Interviewer: What is the starting design, and how does it sit on its target, bacterial ribonuclease H?

Target: MAKKKPKFYVVWEGNTPGVYQSWSECQKQIAGFSGAKFKSFPSLAAAEKAYTESVDDHWGKSDGSKTAKTKTPKRTLEELREMGVDLTALAVDAACKGNPGPLEYQGVEIESNVCLFHQGPFPDGTVNIGEFLAIVHALALLKHGGHTDRVIYSDSRIGMSWVKGGKCKTKLTQTVANKQLFQLIKRAEKWLKENPVENPILKWETKLWGEIPADFGRK

Starting minibinder, 64 residues: MSLRARYIIRSLKERIEEAKEMMEKLKKKRKKGDDDDSDAEEFYYFLQYLSLKNQLERVIKENQ

This is the structural model for those sequences.
Amino acid sequence: MAKKKPKFYVVWEGNTPGVYQSWSECQKQIAGFSGAKFKSFPSLAAAEKAYTESVDDHWGKSDGSKTAKTKTPKRTLEELREMGVDLTALAVDAACKGNPGPLEYQGVEIESNVCLFHQGPFPDGTVNIGEFLAIVHALALLKHGGHTDRVIYSDSRIGMSWVKGGKCKTKLTQTVANKQLFQLIKRAEKWLKENPVENPILKWETKLWGEIPADFGRK
Amino acid sequence: MSLRARYIIRSLKERIEEAKEMMEKLKKKRKKGDDDDSDAEEFYYFLQYLSLKNQLERVIKENQ
Repeated sequence: MAKKKPKFYVVWEGNTPGVYQSWSECQKQIAGFSGAKFKSFPSLAAAEKAYTESVDDHWGKSDGSKTAKTKTPKRTLEELREMGVDLTALAVDAACKGNPGPLEYQGVEIESNVCLFHQGPFPDGTVNIGEFLAIVHALALLKHGGHTDRVIYSDSRIGMSWVKGGKCKTKLTQTVANKQLFQLIKRAEKWLKENPVENPILKWETKLWGEIPADFGRK
Repeated sequence: MSLRARYIIRSLKERIEEAKEMMEKLKKKRKKGDDDDSDAEEFYYFLQYLSLKNQLERVIKENQ
């Protein structure tokens, strides 16, 4: 079964290192270069992150907001697949230091463990707003790319419920500090009203599968 | 600053400007009533813009 997926190519070592959207351009950078290092990725965000991370520290920590220990692998990808996890899915999650507080959210491709989007911090948000926005962001991203059949995993029943209802039912009060966040909420709600949700949105079963791959790795 | 970092920063800035231009084009189409799907696409480019800005800020900060 042939699938027409966009591919993005990273050349770390080649004639001209960089990110390329076509095989032919990537091939020019590896042709005649001994020991070229390159790899394809399913999205531009994944490719650019991989290119940046191979220069920086893929392995290291620079602060306490991102620790490898909170993503302790209790399950391999093969084990997750055997347990029924769709490895071609996206996982989304949010984190907020306080209620309200600085809110972040992100989406990760499960099979590659690559961050496809990361937003925030937004001042004076809540985690439930982030969970809602993360799902809508994933929906919009996948619709734009023509991937309306890909699964989105969330561990937030509230976020999933708000998306199904088309409304971010937050009790949070808008302030000067969180005005941008509320503008984003209103735009996301409008998008949901005008675009049928086609992607399956499924619950990540943390008790069975371990922490969701998009988890921020906080203490 | 490394060649790799300069490439990435330039690429991000160009993509930010492209997203902004697409957002403005789609806004104009919607105001004229020419396009039934322009609001959905405008939202995608708005999200792309926010994500690219966030990424650019991180890359600049990490390469100061």

Designer: All structures and binding effects here come from computed models of the complex, with nothing measured. The binder's second helix makes most of the interface. Its Phe43 sits among target Val136, Ala140, Leu184, Arg187, Ala188 and Trp191, while its Asp39 and Glu42 pair with target Lys190 and Arg187. The first helix rests against target Leu44, Glu48, Tyr51 and Thr52.

Interviewer: The first step changes the binder by Asp39→Asn and Leu47→Ile. What happens?

Designer: Predicted binding is greatly reduced, and no reliable placement emerges. Asn39 lacks the charge that paired with target Lys190. Leu47 lay against target His137, with a backbone hydrogen bond to Gln119, and isoleucine branches closer to the backbone. Either substitution could be responsible.

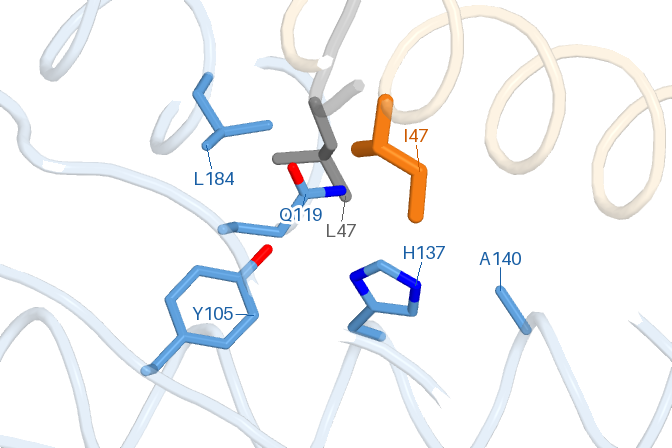
Leu47→Ile near target Gln119 and His137, with the old side chain gray, the new one orange and target residues blue. The close-ups each come from a single predicted structure, whose polar contacts are dashed; the text counts only contacts that most of the models share.

Interviewer: What about Glu42→Gln with Leu47→Lys?

Designer: This is expected to be a far weaker binder, and its position is uncertain. Gln42 cannot keep the salt bridge to target Arg187, and lysine puts a charge where leucine offered nonpolar packing. Both are plausible costs. The start remains the running best.

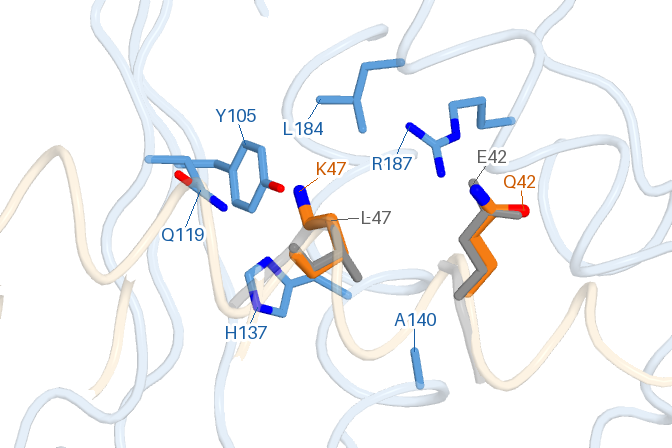
Leu47→Lys and Glu42→Gln, overlaid on the earlier pose, near target Gln119, His137 and Arg187.

Interviewer: And Ser11→Arg with Phe46→Trp?

Designer: The pair is predicted to strengthen binding and becomes the running best. On the first helix, Ser11 had no stable partner, whereas Arg11 forms a salt bridge with target Glu48. The larger ring of Trp46 keeps target Leu184 and Arg187 and also reaches Gln183, although binder Phe43 loses touch with Leu184 in this model. The gain could come from either substitution or both.

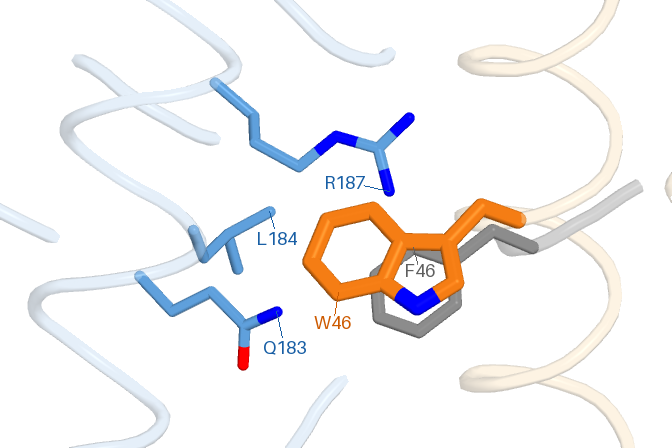
Phe46→Trp beside target Gln183, Leu184 and Arg187.

Interviewer: What does Asn54→Phe do?

Designer: Predicted binding is improved, so it is carried forward. Asn54, on the second helix, hydrogen-bonded to the backbone of target Gly120. Phenylalanine instead lies across Gln119, Gly120 and Phe122, and binder Arg58 gains a hydrogen bond to the backbone of target His118. Covering this strand and loop with a ring apparently outweighs the losses, which include binder Ile8 against target Thr52 and binder Ser51's bond to His118.

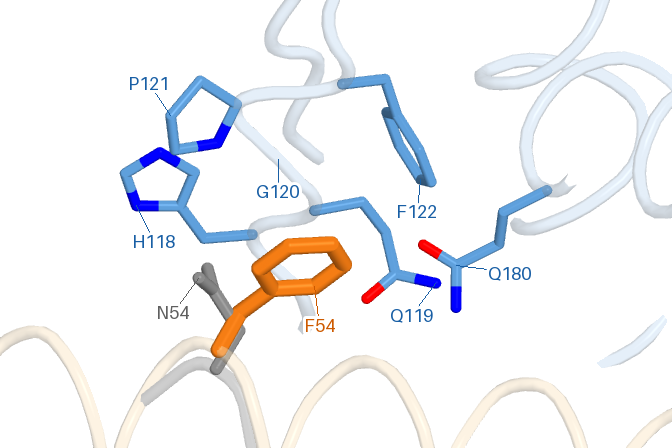
Asn54→Phe beside target Gln119, Gly120 and Phe122.

Interviewer: How do Phe43→Trp and Leu50→Arg fare?

Designer: They are predicted to weaken binding sharply and are dropped. Trp43 keeps most of phenylalanine's neighbours but loses target Ala140. Binder Trp46 comes away from target Gln183 and Arg187, and binder Arg58 loses its hydrogen bond, despite new contacts on the first helix. Tryptophan may be too bulky here. Position 50 only grazes the target in either form, but the arginine could still contribute.

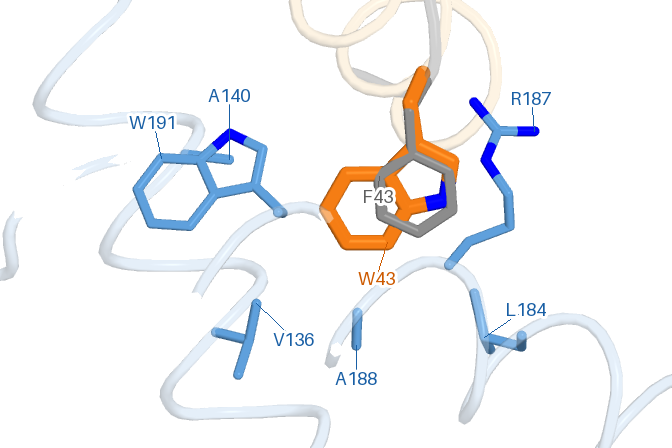
Phe43→Trp, with the old binder overlaid on the new pose, among target Val136, Ala140, Leu184 and Trp191.

Interviewer: What about Phe43→Met with Ser51→Tyr?

Designer: The result is expected to be a much weaker binder, with no dependable pose to inspect. Methionine may fill the pocket less well than a flat ring, or tyrosine may crowd the spot where Ser51 makes a backbone hydrogen bond to target Gln119. Neither is kept.

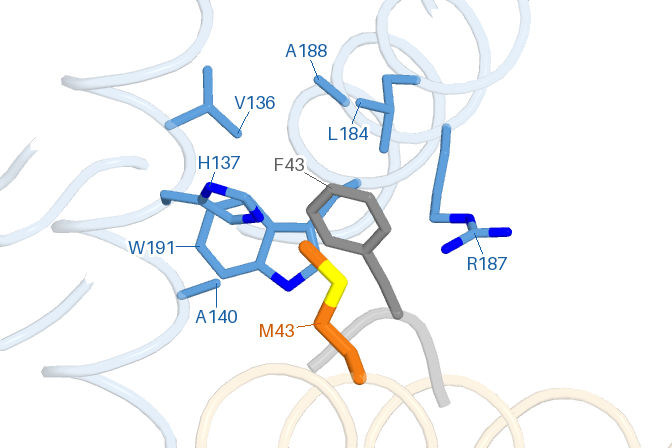
Phe43→Met among target Val136, Ala140, Leu184 and Trp191.

Interviewer: And Trp46→Phe with Phe54→Asn?

Designer: Predicted binding is heavily reduced by restoring these original residues. Phe46 touches only target Arg187, giving up Gln183 and Leu184, and Asn54 touches only target Gly120. Binder Arg58's hydrogen bond also disappears. This supports the value of Trp46 and Phe54 together, and both stay.

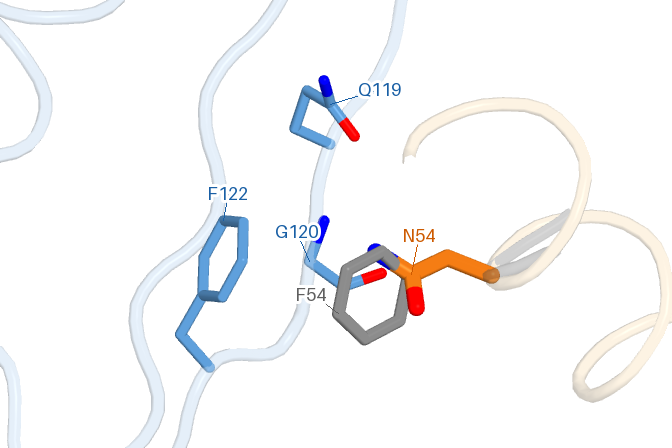
Phe54→Asn, with the old binder overlaid on the new pose, near target Gln119, Gly120 and Phe122.

Interviewer: What follows from Lys61→Arg?

Designer: Predicted binding is about the same, so the running best stands. Near the end of the second helix, neither side chain holds a contact with the target. Binder Glu41 gains packing against target His144, without evident benefit.

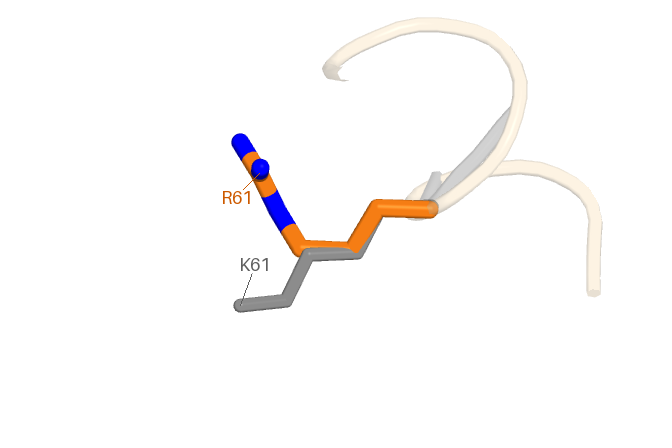
Lys61→Arg, with no target residue close enough to draw.

Interviewer: And Phe43→Glu?

Designer: This substitution alone is predicted to weaken binding severely, leaving no trustworthy placement. Target Arg187 is nearby, but the pocket is mostly nonpolar. Glutamate probably both forfeits the ring's packing and pays to bury a charge. Phe43 stays.

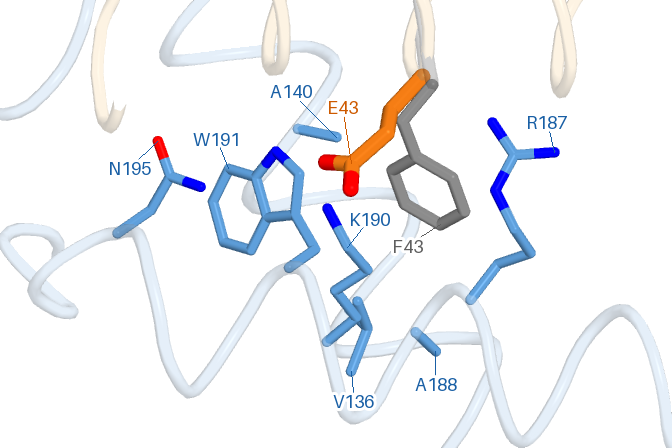
Phe43→Glu, overlaid on the earlier pose, near target Val136, Ala140, Arg187 and Trp191.

Interviewer: How about Ala40→Ser with Ser51→Gly?

Designer: This is expected to be a stronger binder, and it is the new running best. Ala40 only brushed target Trp191 and Asn195. Serine, still small but with a hydroxyl, hydrogen-bonds to Trp191 and nestles against it and Lys143. Gly51 retains the backbone bond to target Gln119, which needs no side chain. Binder Asp39 also gains a salt bridge and backbone hydrogen bond to target Arg187, though binder Arg30 now sits near the similarly charged target Lys190. The step does not separate the two substitutions' effects.

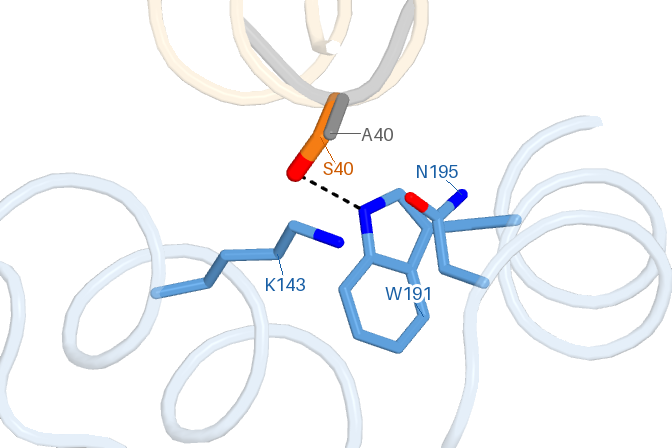
Ala40→Ser, with the old binder overlaid on the new pose, near target Lys143, Trp191 and Asn195.

Interviewer: What does Arg4→Val do?

Designer: It leaves predicted binding essentially unchanged and is not kept. Arg4, early in the first helix, skimmed target Pro17 and Tyr51. Valine has no lasting contact, and the pose shifts, so those light touches seem dispensable.

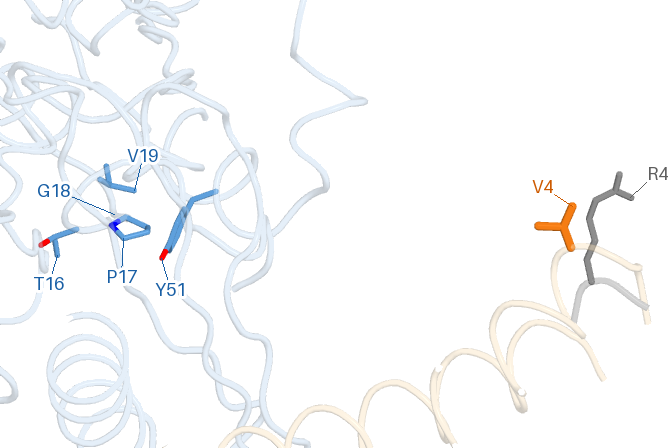
Arg4→Val near target Pro17 and Tyr51.

Interviewer: And Ile9→Val with Glu24→Ala?

Designer: There is no appreciable change in predicted binding, and neither is adopted. These first-helix positions have no stable target partner before or after. Binder Asp39 loses its links to target Arg187, which suggests they are not essential.

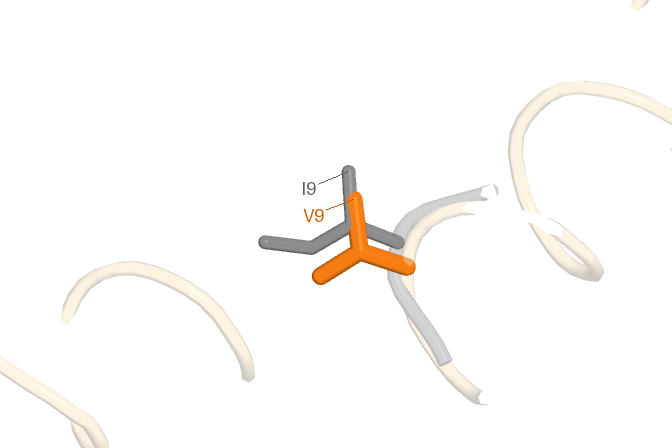
Ile9→Val, with no target residue near enough to show.

Interviewer: What about Leu3→Pro with Lys61→Arg?

Designer: The variant is expected to bind about as well as the running best, which stays. The positions lie near opposite ends of the binder, and neither the old nor the new residues engage the target steadily.

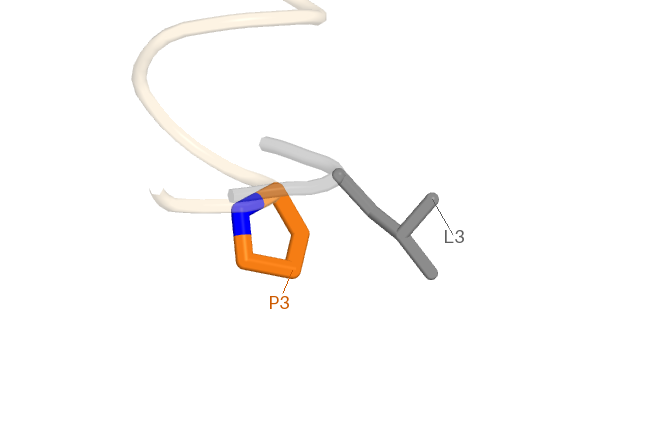
Leu3→Pro, with no target residue within drawing range.

Interviewer: How do Leu26→Tyr and Glu41→His fare?

Designer: Predicted binding holds level, so both are set aside. Position 26 has no regular target contact either way. His41 hydrogen-bonds to and rests against target His144 just as glutamate did, so a negative charge seems unnecessary there. Binder Tyr45 gains a hydrogen bond to His144, while the binder's Asp39 parts from target Arg187 and its Arg30 from target Lys190.

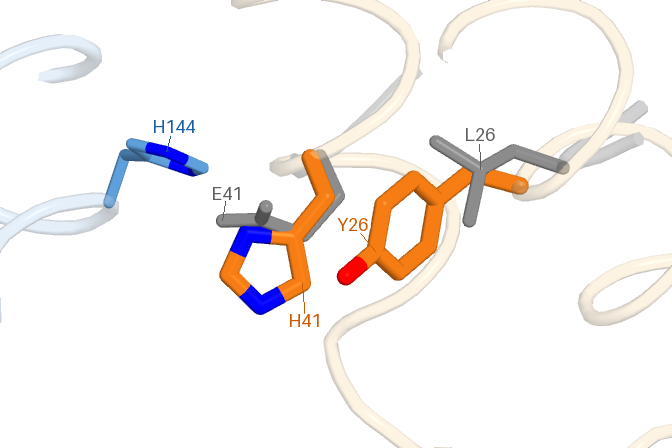
Glu41→His and Leu26→Tyr, shown with target His144.

Interviewer: And Lys20→Gln?

Designer: It makes little difference to predicted binding and is not retained. Neither residue at this first-helix position has a steady target partner. Binder Leu50 picks up packing against target Leu184, to no clear effect.

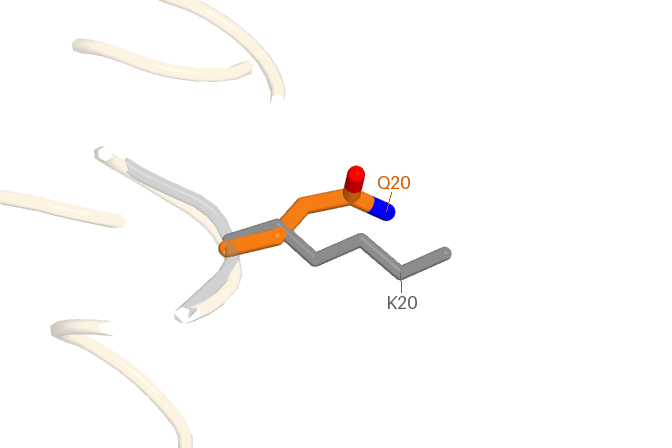
Lys20→Gln, with no target residue close enough to appear.

Interviewer: What happens with Lys25→Leu and Asp39→Arg?

Designer: They are predicted to weaken binding greatly, and the complex has no convincing arrangement. Lys25 had no stable contact, whereas Asp39 formed salt bridges with target Arg187 and Lys190 and a hydrogen bond to Asn195. Reversing its charge beside those basic residues is the likelier cause, even with target Glu194 nearby, though Leu25 cannot be excluded.

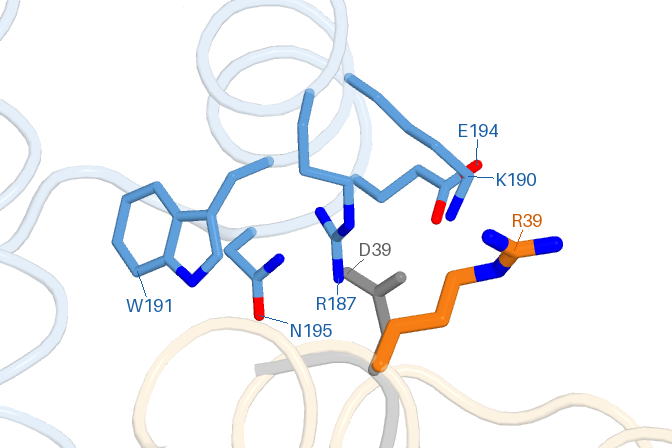
Asp39→Arg, overlaid on the earlier pose, near target Arg187, Lys190, Glu194 and Asn195.

Interviewer: Which design is best overall?

Designer: The one carrying Ser11→Arg, Ala40→Ser, Phe46→Trp, Ser51→Gly and Asn54→Phe. It is expected to be a far stronger binder than the start, and its interface is modelled with confidence.

Final sequence: MSLRARYIIRRLKERIEEAKEMMEKLKKKRKKGDDDDSDSEEFYYWLQYLGLKFQLERVIKENQ

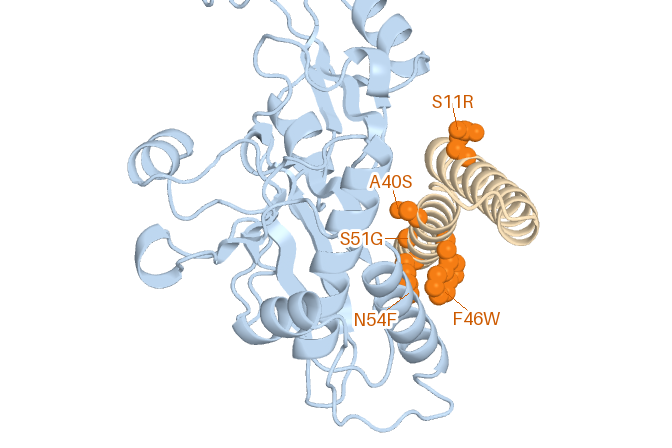
The final complex, with the target pale blue, the binder pale orange and side chains that differ from the start as orange spheres.

Interviewer: So what does this target want from a binder?

Designer: The predictions favor a helix with a largely aromatic face. Phe43 fills the nonpolar pocket around target Val136, Ala140 and Trp191, Trp46 covers target Gln183, Leu184 and Arg187, and Phe54 lies along target Gln119, Gly120 and Phe122. Binder Tyr44 and Leu47 add packing against target Leu141, His144 and His137.

Around that face, they favor acidic Asp39 by target Lys190, a small hydrogen-bonding residue at 40, a very small one at 51, and Arg11 opposite target Glu48. Only Phe54's gain is isolated, as the other gains come in pairs. Changes at positions with little target contact offer no predicted benefit.

The clearest thing to avoid is a negative charge at 43. Paired substitutions also caution against tryptophan or methionine there, removing the acids at 39 or 42, replacing Leu47 with isoleucine or lysine, and adding bulk at 51.